Engineer: The target is a nucleotide modification associated domain-containing protein from Amycolatopsis.

Target sequence: MTYPLYRTGTIAVVDGVSHAVSYAAGDNYVHFPQADGQRPTPHPRGELAGAVPVEMCERVFSVQVYASYRDHRVMVDTAFDNGTARVLEAEWDHEWATVNGFVQENSYEYYKNVDLRDLREYAERQNDLLFTRWRAARFARPVEGFPLHGGWPNGQAAVVTGRPRSGVLETEGGRVAEVSTRAEYLGSSCEVAGITLDGSVGIYYLGTDFERAEADGFRVDDALRWAKTVHVFDLARYHEMHRDLLFDQWRESRDSLAR

Starting minibinder: MIKFSARQMNRAILDYLKKLLPQEAINLILDFFDALPPQAKSVEMDIFPDEDDYLVVDAKATYEDDDGEERTQSLTLKFKEK

The predicted pose of the binder on its target:
Amino acid sequence: MTYPLYRTGTIAVVDGVSHAVSYAAGDNYVHFPQADGQRPTPHPRGELAGAVPVEMCERVFSVQVYASYRDHRVMVDTAFDNGTARVLEAEWDHEWATVNGFVQENSYEYYKNVDLRDLREYAERQNDLLFTRWRAARFARPVEGFPLHGGWPNGQAAVVTGRPRSGVLETEGGRVAEVSTRAEYLGSSCEVAGITLDGSVGIYYLGTDFERAEADGFRVDDALRWAKTVHVFDLARYHEMHRDLLFDQWRESRDSLAR
Amino acid sequence: MIKFSARQMNRAILDYLKKLLPQEAINLILDFFDALPPQAKSVEMDIFPDEDDYLVVDAKATYEDDDGEERTQSLTLKFKEK
């Protein structure tokens, strides 16, 4: 028996309901599948089928599932009906992969089938496919050398609502997750603390190379974190990490039964 | 032409691209990869100068969607060399 909430691919949220869709970044339409031989999926304003304007969607995001296997980050490529998963080694450590029974399936990718109950820290990386469109519509690129002073929820300027999200949230489809919003800045992973109306973004460095953080202009703030204010156009790979709390419950219920 | 895993970017190839391309181009390439569906297994990328001495990056992923239709996602960037 597989984890019933496992998913991957592209998801659109319309009126609080999630749908599996096809979407190419930058397109004006999201493609909703046809329900051949079945009743159409209900929607308050009619059937969601075919090409739907992207503006109807609250969120459009791609999902990759990550977890920890033997204290090593893996991606969950496929979840099978028998409660196993095909996982991909995700730290680029091919010696570890070989030692731990992963099999090379191309020049760069090492896979293994594992029991889902051996996974920890099961999380969805939800890449925000509307972020680039959203920032281009709301903000101008800054003039070189223009100082930035905002980007913090408790700062001086009014913050944009709806982005970023953080905390323990009940999300679409009854999911419950610990959510953090992240991006890359100059190649480093960062938490996004806030976005203000002038396009300023408060970010926290999430790495461990503090010399790099200082060289990139991060400074230790009052909360003893490495912080910087940047511009919304400086961000890459804007996404939410959803640490799945229902997976933890599902795993624990299966471990109890297996005893 | 450089061929990438759509699932996991080769660290050595990414380091090479970072030496060749400005950070803004790297950011757009990474966003392109994050937008790919799971059916897209690889990305083909060409980097070459054009007639006006701009460096061109062409990236393409071709895959079959859940309905069996062939789909392509593409990215083309032009910029001055570093």

Analyst: Every structure and every effect on binding here is a computed prediction, with nothing measured.

Engineer: Where does the binder variant p.Gln8Arg/p.Asp66Asn fall: stronger, weaker or unchanged?

Analyst: Stronger, by prediction, so it becomes the running best. Binder Gln8, in a loop, hydrogen-bonds to the backbone of target Glu89 and rests on Trp92. In a shifted pose, Arg8 forms salt bridges with target Asp77 and Glu109, lies against Leu88 and hydrogen-bonds to Tyr111, while binder Arg7 loses Met75 and Asp77. At loop position 66, aspartate has no stable contact, but asparagine reaches target Pro33 and the Ala20 backbone. A positive charge plausibly suits the acidic patch, though either substitution could account for the gain.

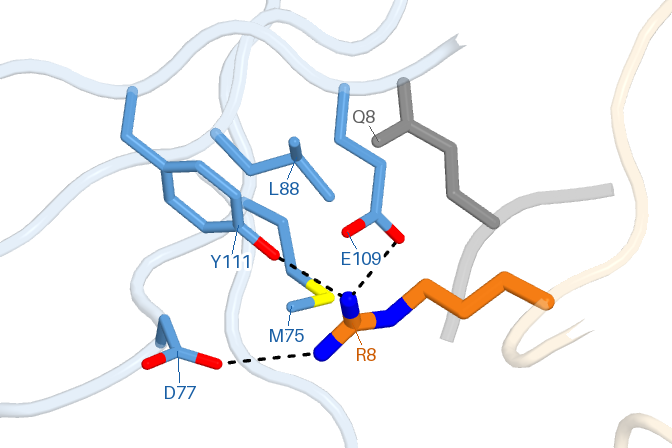
The p.Gln8Arg site near target Asp77, Leu88, Glu109 and Tyr111, with the old binder laid onto the new pose, the old side chain gray, the new one orange and target residues blue. The close-ups each come from a single predicted structure, whose polar contacts are dashed; only those that persist from model to model count as bonds in the text.

Engineer: How would p.Asp34Gly/p.Ala35Val change the interaction?

Analyst: It is predicted to weaken it greatly. Binder Asp34, in the second helix, forms salt bridges with target Arg125 and Arg237, sits against Asn127 and hydrogen-bonds through its backbone to Ser62. Binder Ala35 only grazes target Ser62 and Leu129. The variant has no reliable placement. Glycine removes the charge, and both new residues favor helices less, so either could contribute.

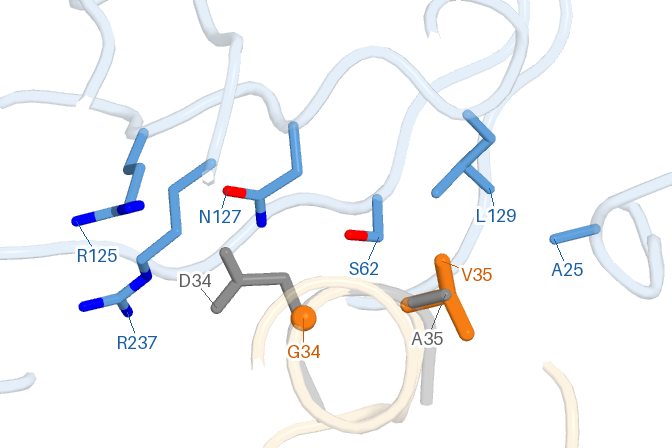
The p.Asp34Gly/p.Ala35Val variant laid onto the earlier pose, near target Ser62, Arg125, Asn127 and Arg237.

Engineer: If we introduce p.Gln23Met/p.Arg71Tyr, should we expect an improvement?

Analyst: No, expect a steep decline. In the running best, Gln23 of the second helix lies against target Leu186, and Arg71 of the fourth strand against target His31. Methionine and tyrosine might seem reasonable partners for those residues, but no dependable pose emerges, and the old contacts don't explain why.

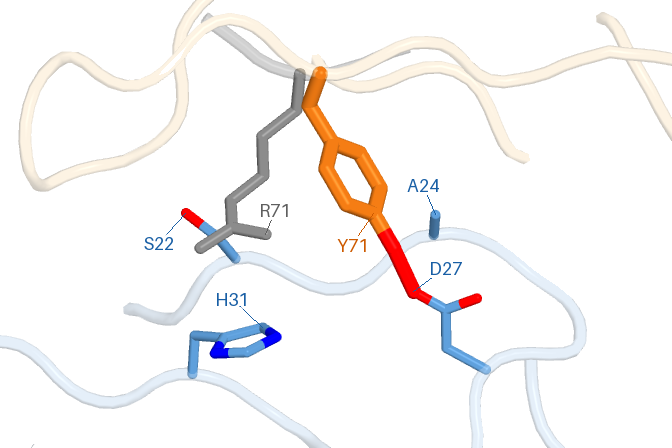
The p.Arg71Tyr site with target Ser22, Ala24, Asp27 and His31.

Engineer: Is p.Asp31Thr/p.Tyr63Arg expected to enhance or reduce affinity?

Analyst: It is expected to reduce it sharply, leaving the binder's position uncertain. Binder Asp31, in the second helix, hydrogen-bonds to the backbone of target Arg237, while binder Tyr63, in the third strand, just brushes target Tyr23. Branched threonine may lose that bond, or replacing the aromatic ring may unsettle the binder's fold.

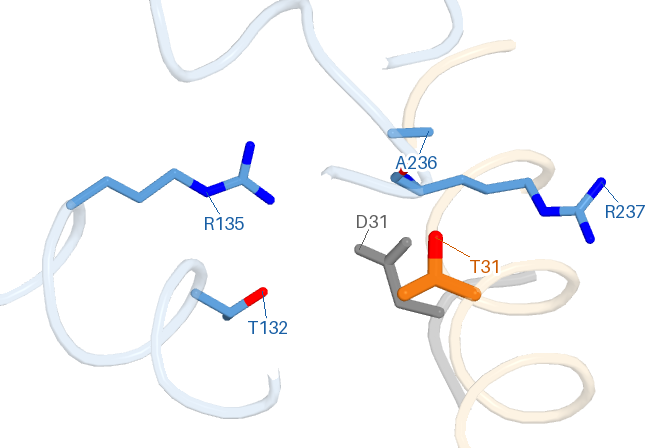
The p.Asp31Thr site near target Ala236 and Arg237, with the variant laid onto the earlier pose.

Engineer: Which bin does p.Arg11Lys/p.Asp34Gly belong in: stronger, weaker or no change?

Analyst: Much weaker, as modelled, with no trustworthy pose. Binder Arg11, in the first helix, rests on target Trp92. Lysine keeps the charge but lacks the flat guanidinium group that suits an aromatic ring. Glycine again removes Asp34's partnership with target Arg125 and Arg237. That shared substitution is the natural suspect, but it isn't isolated here.

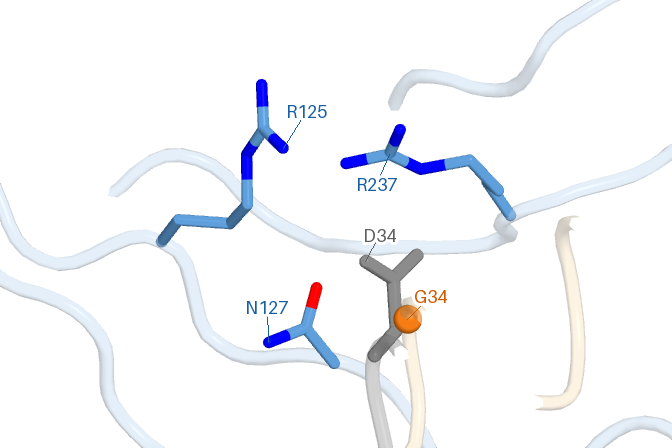
The p.Asp34Gly site with target Arg125, Asn127 and Arg237.

Engineer: What would p.Leu14Ala do to the interaction?

Analyst: It would weaken it, the prediction says. Binder Leu14, in the first helix, makes only glancing contact with target Trp92, and alanine makes none that lasts. Elsewhere, binder Arg7 comes near the like-charged target Arg86, and binder Asp67 leaves target Gln34. Leucine's bulk may help hold this part of the binder in position.

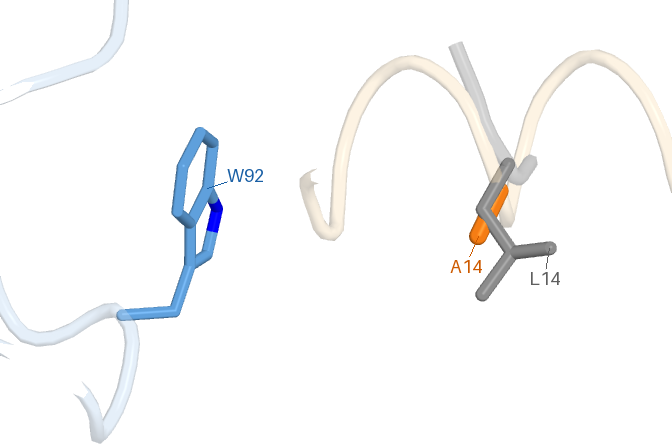
The p.Leu14Ala site with target Trp92.

Engineer: Should we expect the binder to improve with p.Asp34Glu/p.Arg71Asn?

Analyst: No, the predicted decline is large, and the complex has no convincing arrangement. Glutamate keeps the negative charge that binder Asp34 offers target Arg125 and Arg237, but extends it by a carbon. Asparagine shortens the strand residue that lies against target His31. This variant alone can't separate the two effects.

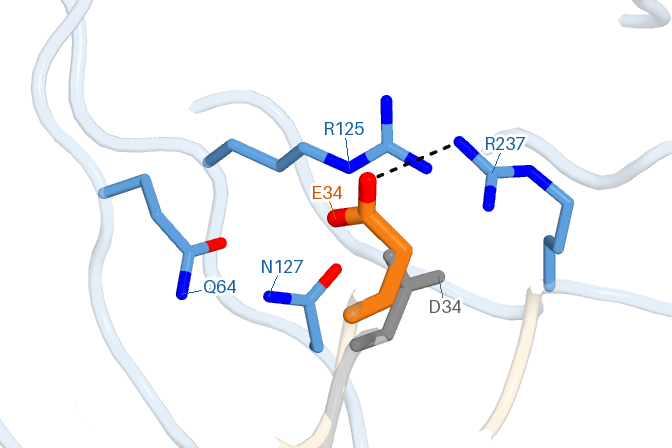
The p.Asp34Glu site with target Gln64, Arg125, Asn127 and Arg237.

Engineer: Is p.Asp34Glu by itself expected to be affinity-enhancing or affinity-reducing?

Analyst: It is expected to be strongly reducing. This substitution is enough to lose a reliable pose, so negative charge alone doesn't suffice. I infer that aspartate's short reach lets it pair with target Arg125 and Arg237 while the binder backbone stays close to Ser62. It also means the previous result says little about p.Arg71Asn.

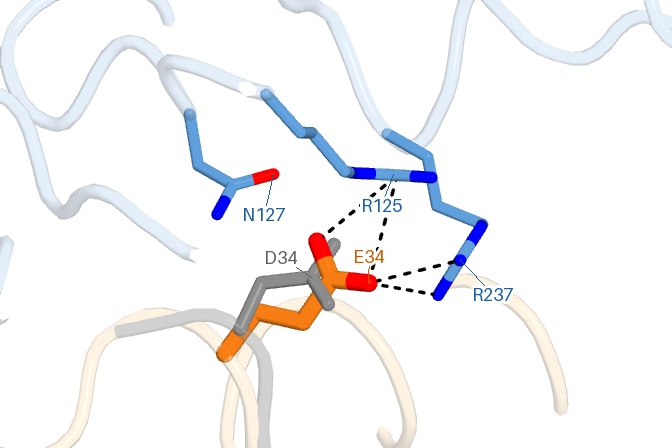
The p.Asp34Glu site beside target Arg125, Asn127 and Arg237.

Engineer: Would you sort p.Asp34Tyr/p.Pro38Asn as stronger, weaker or unchanged?

Analyst: Far weaker in the prediction, with no settled placement. Tyrosine puts a bulky, neutral ring where binder Asp34 meets the target's arginines. Asparagine loosens the binder loop where Pro38 touches target Gly9. A need for a short acid at position 34 fits every replacement there, although the loop substitution may contribute too.

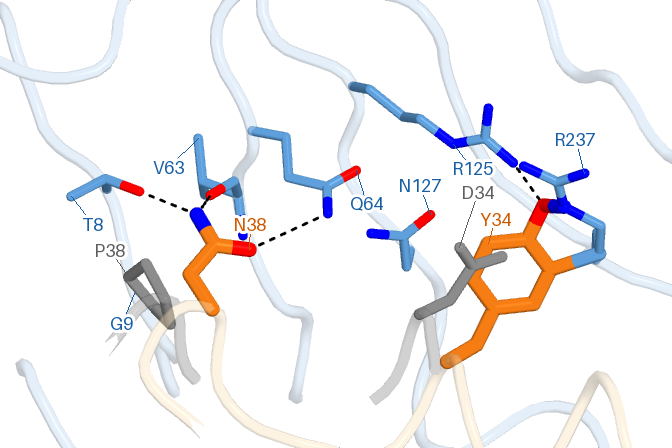
The p.Asp34Tyr/p.Pro38Asn sites with target Thr8, Gly9, Arg125, Asn127 and Arg237.

Engineer: How would p.Asn10Pro affect the interaction?

Analyst: It is predicted to strengthen it, and it joins p.Gln8Arg/p.Asp66Asn in the running best. Binder Asn10, in the loop before the first helix, touches target Tyr108, whereas proline nestles against both Tyr108 and Trp92. Its rigid, nonpolar ring probably suits these aromatics and may steady the helix's start. The pose shifts as well. Binder Arg7 recovers target Met75, Leu88 and the Asp77 salt bridge, while Arg8 gives up its bridges to Asp77 and Glu109.

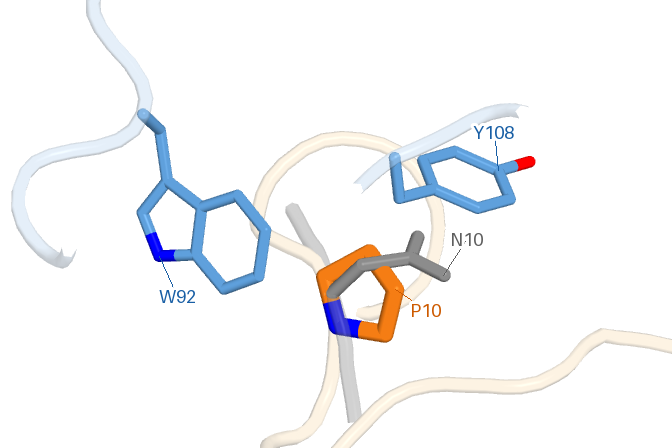
The p.Asn10Pro site with target Trp92 and Tyr108.

Engineer: If we add p.Ile13Val, should we expect an improvement?

Analyst: No, expect a decline. Binder Ile13, in the first helix, leans on target Tyr108. Valine, a carbon smaller, doesn't hold that contact, and binder Arg7 loses its backbone hydrogen bond to target Glu109. Polar contacts appear elsewhere, including binder Glu24 with target Arg141, but they apparently don't compensate.

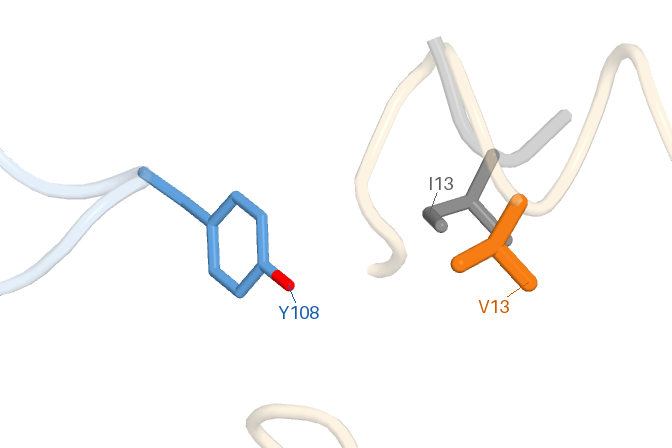
The p.Ile13Val site with target Tyr108.

Engineer: Is p.Gln23Tyr/p.Asp31Val expected to raise or lower affinity?

Analyst: It is expected to lower it drastically, and no credible pose remains. Tyrosine adds bulk where binder Gln23 meets target Leu186. Valine's side chain cannot make Asp31's hydrogen bond to the target Arg237 backbone. Both positions have appeared in other poorly predicted pairs, but neither is changed alone, so the cause stays open.

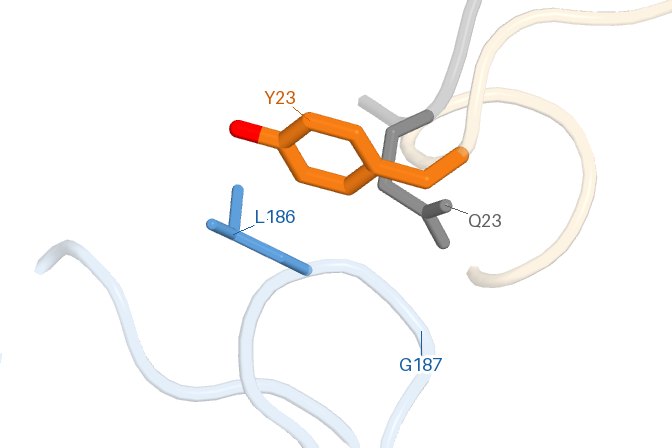
The p.Gln23Tyr site with target Leu186 and Gly187.

Engineer: Is p.Ala59Phe a stronger binder, a weaker one or no different?

Analyst: A weaker one, as computed. Neither alanine nor phenylalanine at this position in the binder's third strand keeps contact with the target. Yet binder Arg7 loses target Leu88 and its backbone bond to Glu109, and Arg8 trades the Ala90 backbone for that of Glu89. Despite other new hydrogen bonds, the large ring may disturb the interface indirectly through the binder's own packing.

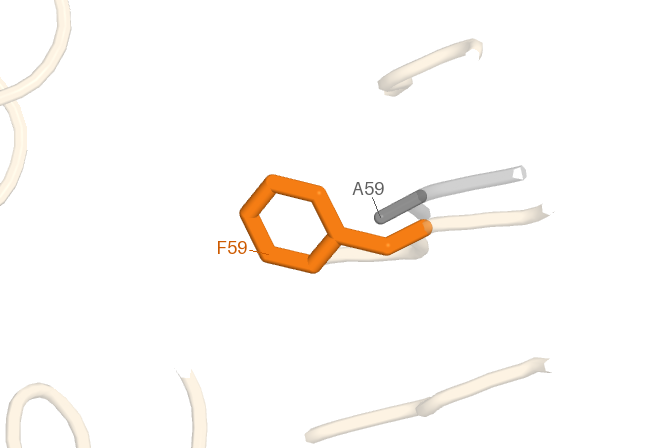
The p.Ala59Phe site, with no target residue close enough to be drawn.

Engineer: How would p.Ser5Met/p.Pro38Gln alter the interaction?

Analyst: The prediction is that it strengthens it, so both substitutions are kept. Binder Ser5, in the first strand, hydrogen-bonds through its backbone to target Asn106, which methionine merely skims. Binder Pro38 touches target Gly9 and Gln64. Glutamine instead lies against Thr8 and Met75 and hydrogen-bonds to the backbones of Val65, Val76 and Asp77. Its long side chain and amide tip seem well suited to those target strands, though neither substitution is isolated.

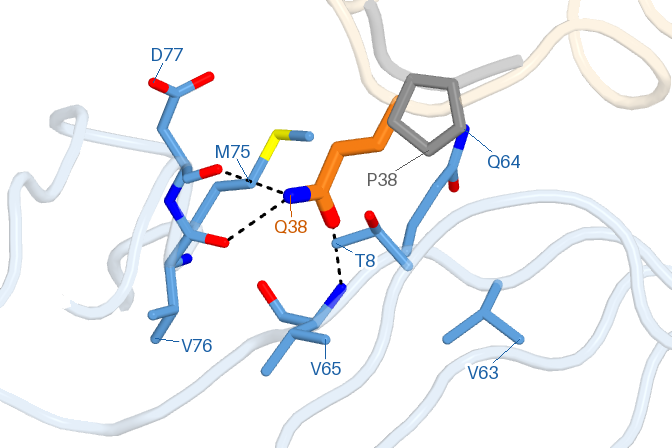
The p.Pro38Gln site with target Thr8, Val65, Met75, Val76 and Asp77.

Engineer: Which design is best overall?

Analyst: The one carrying p.Ser5Met/p.Gln8Arg/p.Asn10Pro/p.Pro38Gln/p.Asp66Asn. It is predicted to bind far better than the start, with a confidently modelled interface.

Its sequence is: MIKFMARRMPRAILDYLKKLLPQEAINLILDFFDALPQQAKSVEMDIFPDEDDYLVVDAKATYEDNDGEERTQSLTLKFKEK

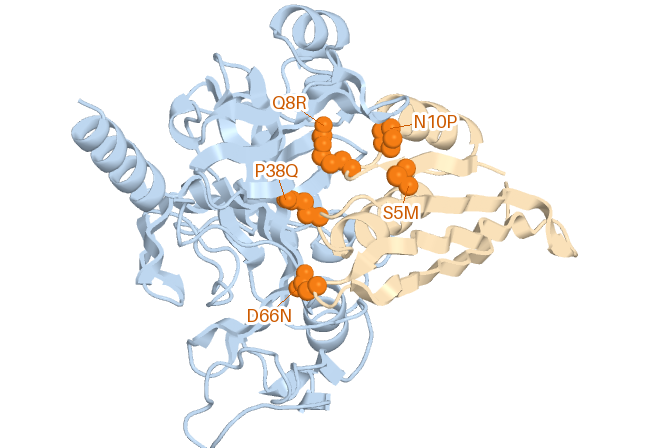
The whole final complex, with the target pale blue, the binder pale orange and side chains that differ from the start as orange spheres.

Engineer: What does this target want from a binder?

Analyst: The predictions favor a short acid, aspartate, at binder position 34 to meet target Arg125 and Arg237. At the target's aromatic patch, they favor Pro10 against Trp92 and Tyr108 and a full-length Ile13 against Tyr108, with Arg11 also resting on Trp92. In the best design, binder Arg7 supplies positive charge to target Asp77, Glu105 and Glu109, while Arg8 lies against Tyr66, Met75, Ala90 and Trp92. Binder Gln38 offers an amide to the target's strand backbones. Keeping binder Gln23 and Asp31 also looks prudent, though the evidence for these and for positions 8, 11 and 38 comes from paired substitutions.

The predictions argue against lengthening Asp34 or removing its charge, trimming the hydrophobic side chains at binder positions 13 and 14, and placing a bulky ring at position 59, even though it sits away from the target.